# Designing a minibinder against a Streptomyces 4'-phosphopantetheinyl transferase family protein

Target sequence: MAGRGWFRFGSGCLWVLLPQGLTVVQSCGSCDRPHGRPRLAEAPGTGVSLAHTRGWVAAAAADGPVGVDVEAVGAGDVDWRTAQAVCTEEELAALRADTHPRRAFLRQWVRKESLVKVGVGTLDEPARLDVPVYGQEPPRWHGWRLLDWGGAEAVGCVAAREEMRLRLLG

Starting binder sequence: MEIKITVDKNGNYSIEVPESAKEIKDYFDELKKLDAKLPNIEAEKDGFLSAFDVKGKDEEKALELALKLAISILFEKKKQ

This is the structural model for those sequences.
Amino acid sequence: MAGRGWFRFGSGCLWVLLPQGLTVVQSCGSCDRPHGRPRLAEAPGTGVSLAHTRGWVAAAAADGPVGVDVEAVGAGDVDWRTAQAVCTEEELAALRADTHPRRAFLRQWVRKESLVKVGVGTLDEPARLDVPVYGQEPPRWHGWRLLDWGGAEAVGCVAAREEMRLRLLG
Amino acid sequence: MEIKITVDKNGNYSIEVPESAKEIKDYFDELKKLDAKLPNIEAEKDGFLSAFDVKGKDEEKALELALKLAISILFEKKKQ
């Protein structure tokens, strides 16, 4: 009870207190409103990131910028109009060849979203975040490592600087 | 002593922590009370990711715990 802050899911305001005297706050770099990328007030060089989708939650922390995203695969087919707006021609060709195009699309999507969360772009023009096709080596984008995780039911990615050492739980 | 996490094929987990990191165990115990499952994630040696399948139960609390867990593990390793 003591040392716990409040947490508002999806509201754009995040206050979490940890017993170590650390405070997670959320602010936008372009405005004074309490939204934007989460950060540790007492340790600004420490990167934190969080993501959620229906049924899944994820958080990452690192000694440097880090971004995480997760998407539930669910049922149904890929929305090809969305894929055409999000993907490069190379990515689209890979999706058309994949036995599970919806999961393949979400693999590309979570990679792009993870990069947005490290602060290197937006999803206004997602094809500009031209990440390598999932499964191709090396899993990098302009000095960022893309660490894919998940499986049949959910897919995720962690983005961090390529010199960063990251370790999955489990 | 290091933090050790064991995950079975169903996403059930157990954890061993040094006494100095008891809060990490407490966060895991709270997640167990929420019936949160650690997904079958292939291990990658370069990152700290705290990801849970919660099947829609108390997602706000689970995300808070996942965030606390990732930060606490990172800072505990810095002490060592």

All structures and changes in binding described here were computed, not measured.

## Helix 2 and the binder's strands

The first mutant carried E60M in the binder's helix 2, and the modelled complex seemed just as tightly bound. Glutamate had rested against target R8 and F9 and hydrogen-bonded to the F9 backbone, whereas methionine only grazed target H52. Those contacts were apparently dispensable in this pose, and the starting design remained the running best.

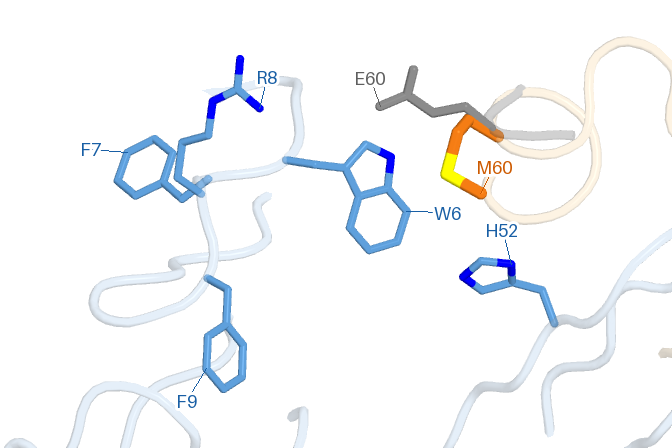
E60M near target F7, R8, F9 and H52, with the old side chain in gray, the new one in orange and target residues in blue. Dashes in these pictures mark polar contacts in a single prediction; only those that persist from model to model count as bonds in the text.

After D53Y, in strand 4, predicted binding improved. Aspartate had lain against target W56, close to the like charge of target E153. Tyrosine instead settled into a largely nonpolar pocket formed by target A58, V68, V70, W149, G156 and V158, and hydrogen-bonded to the backbone of target D69 and C157.

The pose shifted too: binder S50 lost its backbone pairing with target A59, while binder E44 paired with target R165 and binder I41 reached target L147. Filling the pocket and removing a repulsion may both have helped. This mutant became the running best.

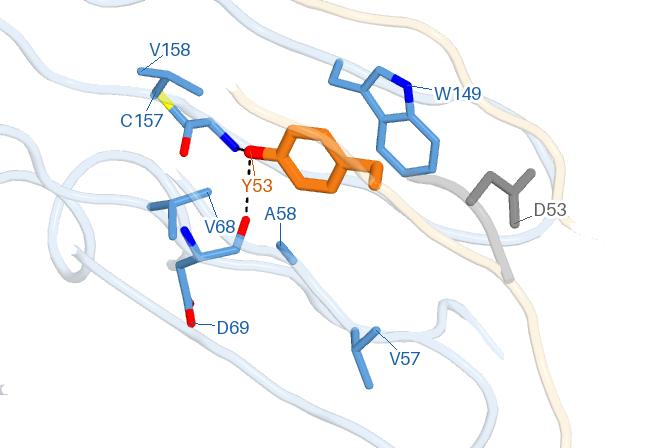
D53Y among target A58, V68, D69, W149, C157 and V158, with the old binder laid onto the new pose.

Once K45R was introduced in strand 3, the predicted interaction persisted unaltered. Both side chains leaned on target R165, but the arginine mutant lacked lysine's backbone hydrogen bonding to it and put positive charges close together. The model registered no clear penalty, and K45 stayed.

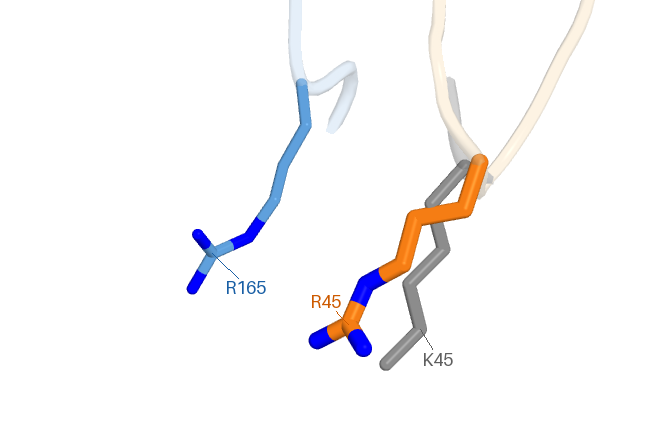
K45R beside target R165.

With Y53I, the complex seemed about as tightly bound in the prediction. Isoleucine kept contact with target A58, V70 and W149 but gave up the rest of the pocket and tyrosine's hydrogen bonds. This suggested that nonpolar packing mattered more here than those bonds. The running best kept Y53.

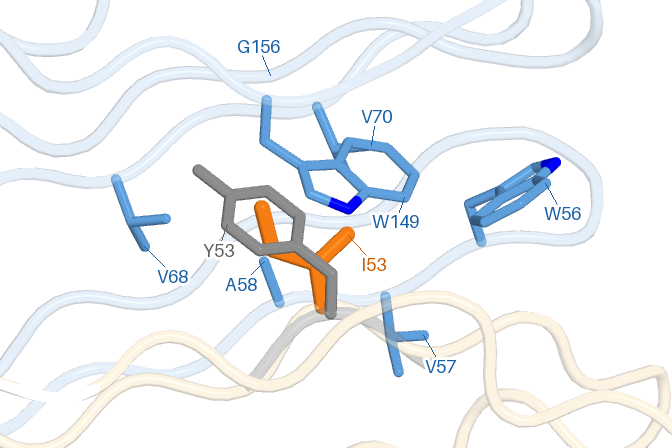
Y53I among target A58, V68, V70, W149 and G156.

Computed binding after Y53K deteriorated. Lysine lay outside the pocket, against target W56, and formed a salt bridge with target E153. The pose shifted, undoing the contacts of binder I41 with target L147 and binder E44 with target R165. Burying a charge is costly, which probably kept lysine out, and an ion pair seemed a poor substitute for a filled pocket. Tyrosine was retained.

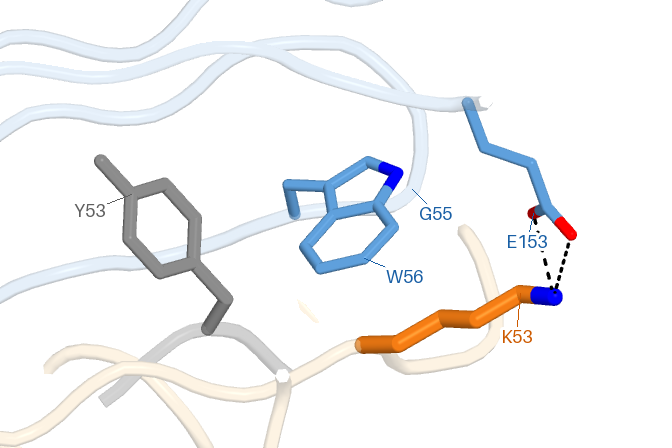
Y53K near target G55, W56 and E153, with the old binder laid onto the new pose.

## Around helix 2 and strand 3

Once E64F was placed in helix 2, the modelled interaction held steady. Glutamate had only brushed target W6. Phenylalanine found a nonpolar partner in target V16, but binder S72 lost its hydrogen bond to target Q20, perhaps offsetting the gain. The edit was not kept.

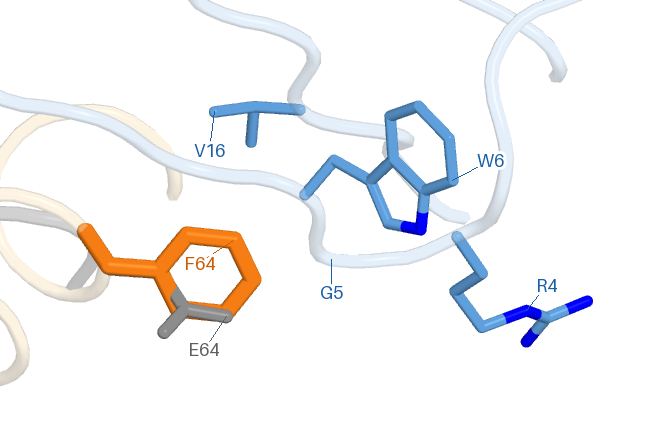
E64F near target R4, G5, W6 and V16.

With N40Q, in strand 3, the predicted complex seemed just as tightly bound. Both amides touched target L169, and the backbone hydrogen bonding to that residue survived. A slightly longer side chain added no new partner, so the running best stood.

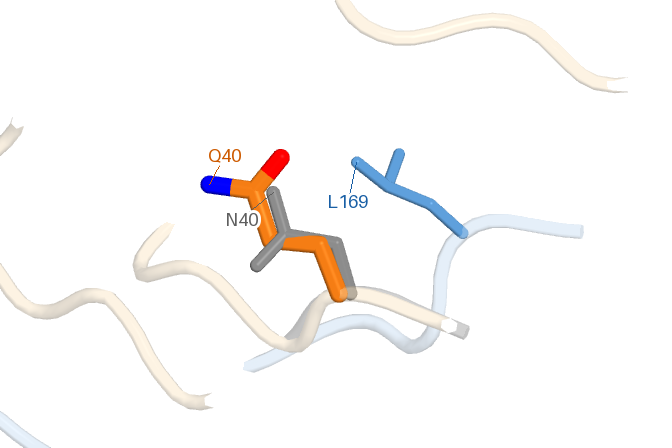
N40Q beside target L169.

Predicted binding after F48K, in the loop before strand 4, remained comparable. Phenylalanine had rested on target D63. Lysine kept the backbone pairing with D63 but turned toward target M164, without forming a salt bridge. Binder L49 and E59 gained contacts while strand 3 lost some with target L147 and L169, possibly an even trade. F48 stayed.

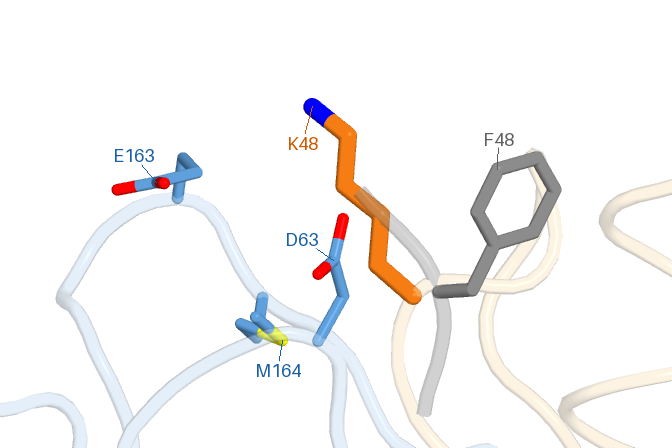
F48K near target D63, E163 and M164.

Once N40Y was introduced, the computed interaction strengthened. The backbone still paired with target L169, although tyrosine lacked asparagine's packing against it. The new contacts appeared elsewhere: binder V7 and Y13 closed against L169, and Y13 hydrogen-bonded to its backbone. The ring may therefore have acted indirectly, arranging its neighbors in a way glutamine had not. This mutant became the running best, carrying N40Y and D53Y.

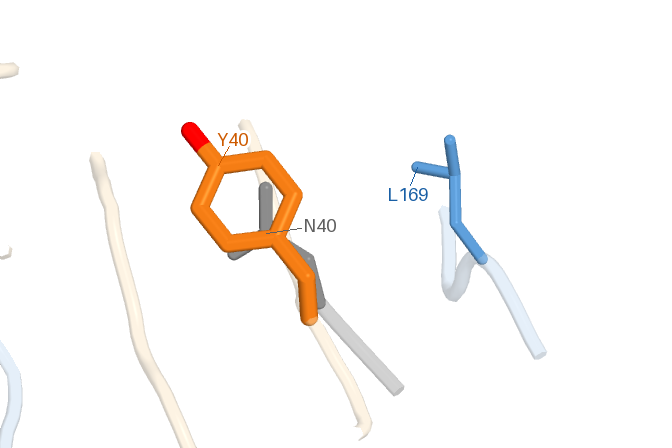
N40Y beside target L169.

## Along helix 2

With E60D, the modelled complex seemed more loosely bound. In the running best, binder E60 lay against target F7 and F9, whereas aspartate made only glancing contact with F9. The charge was unchanged, so the shorter reach was a plausible cause. The edit was dropped.

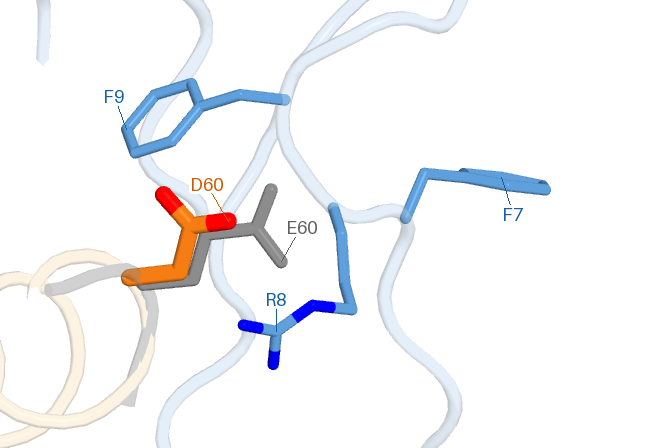
E60D near target F7, R8 and F9.

Predicted binding after E60I also deteriorated, even though isoleucine kept contact with target F7 and F9. Farther away, binder Y13 lost its hold on target L169, and binder Y40 switched its backbone pairing from L169 to target R167. The local contacts did not explain this rearrangement. A long, unbranched side chain may suit position 60, which would fit the tolerance of methionine, although that was seen in the earlier pose. E60 stayed.

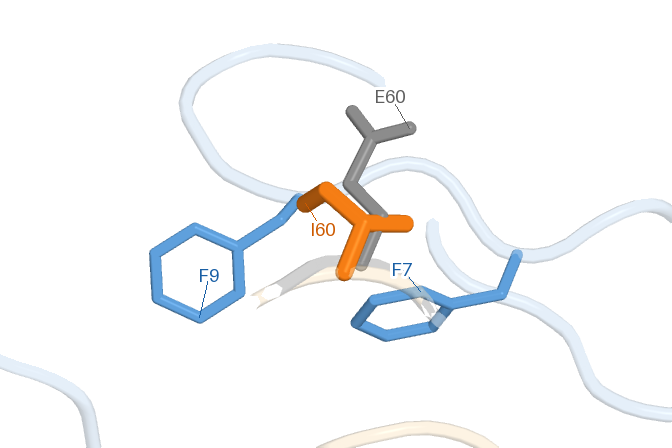
E60I beside target F7 and F9.

Once L74I was introduced, the predicted interaction was essentially unaltered. Leucine had covered target A61 and A62. Isoleucine reached only A61, while neighboring binder F75 picked up target T46. This patch seemed to accept either aliphatic shape, and the running best kept leucine.

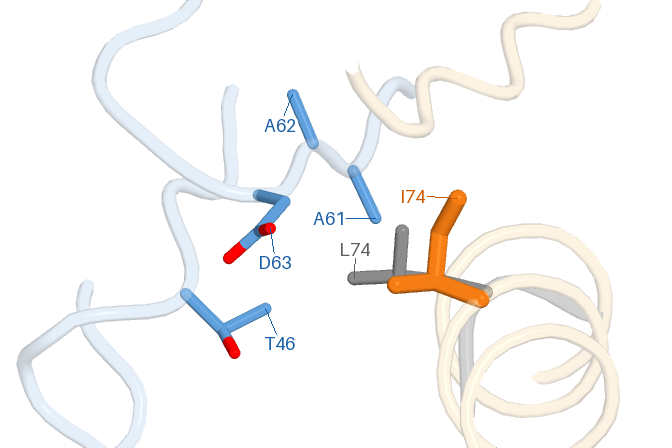
L74I near target T46, A61, A62 and D63.

## Strand 4 and the following loop

With G56L, in the binder's loop after strand 4, the modelled complex seemed far more loosely bound. Glycine had hydrogen-bonded backbone to backbone with target G55, which leucine scarcely reached. As with E60I, binder Y13 left target L169 and binder Y40 paired with target R167 instead. Glycine can adopt backbone angles and fit spaces that other residues cannot, and this loop probably needed that freedom. G56 was retained.

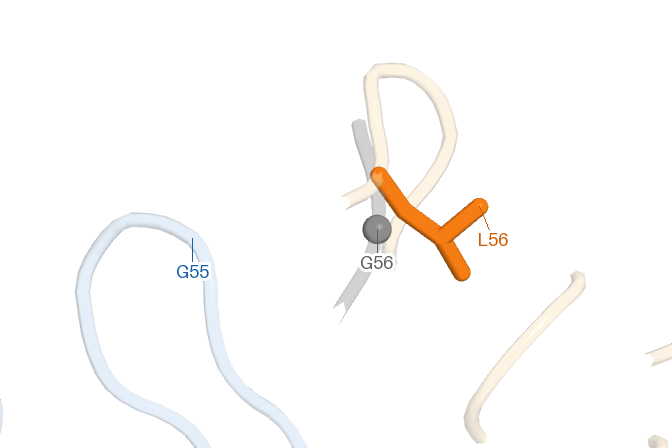
G56L beside target G55.

Computed binding after Y53W remained comparable. Tryptophan filled the same pocket and also lay against target C157, but lacked tyrosine's hydrogen bonds to the target backbone. Binder Y27 also lost contact with target P19. Like isoleucine, tryptophan pointed to a pocket that accepted varied hydrophobic shapes. Y53 stayed.

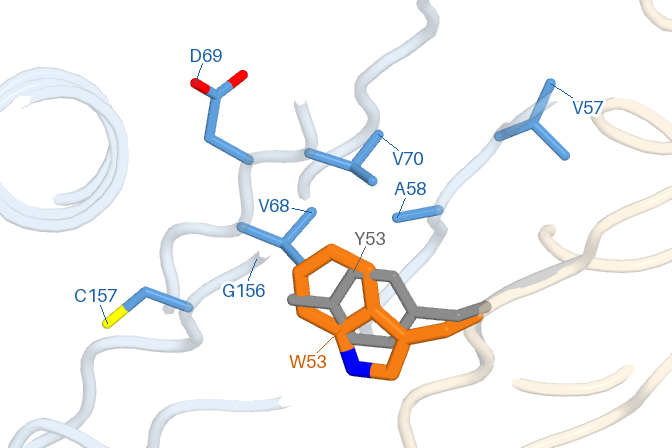
Y53W among target A58, V68, D69, V70, G156 and C157.

Once V54K was introduced in strand 4, the predicted interaction weakened. Valine had nestled against target V57 and paired with its backbone, while lysine only skimmed target G55 and W56. Binder V7 and F48 also lost interactions with target L169 and D63, respectively, although binder K78 gained a salt bridge to D63. Valine's β-branched, nonpolar side chain likely supported the strand pairing better. The edit was not kept.

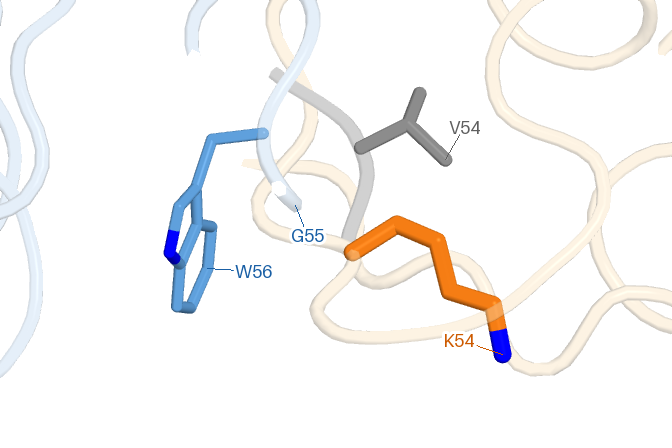
V54K near target G55 and W56, with the old binder laid onto the new pose.

## What the predictions favor

The best design overall combined D53Y and N40Y. It was predicted to bind far better than the starting design, with a confidently modelled interface.

Final binder sequence: MEIKITVDKNGNYSIEVPESAKEIKDYFDELKKLDAKLPYIEAEKDGFLSAFYVKGKDEEKALELALKLAISILFEKKKQ

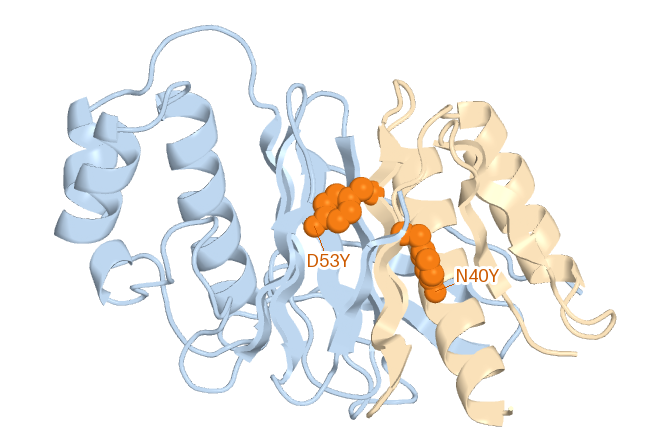
The whole final complex, with the target in pale blue, the binder in pale orange and the side chains that differ from the start as orange spheres.

The predictions favored a binder that paired with two target strands. Binder strand 4 and its flanking loops ran along target G55 to D63, and strand 3 ran along target R165 to L169. Helix 2 added nonpolar packing through binder L63, L67, I71, L74 and F75, though only position 74 among these was varied.

Binder position 53 needed a sizable hydrophobic side chain for the pocket by target V70 and W149, with tyrosine, isoleucine and tryptophan scoring alike. Tyrosine was favored at position 40, apparently by helping binder V7 and Y13 engage target L169. The models also supported keeping valine at 54, glycine at 56 and a long side chain such as glutamate at 60, while the edits tried at 45, 48, 64 and 74 made little difference.

The choices to avoid, by these predictions, were aspartate or lysine at 53, lysine at 54, aspartate or isoleucine at 60 and, above all, a bulky residue such as leucine in place of binder G56.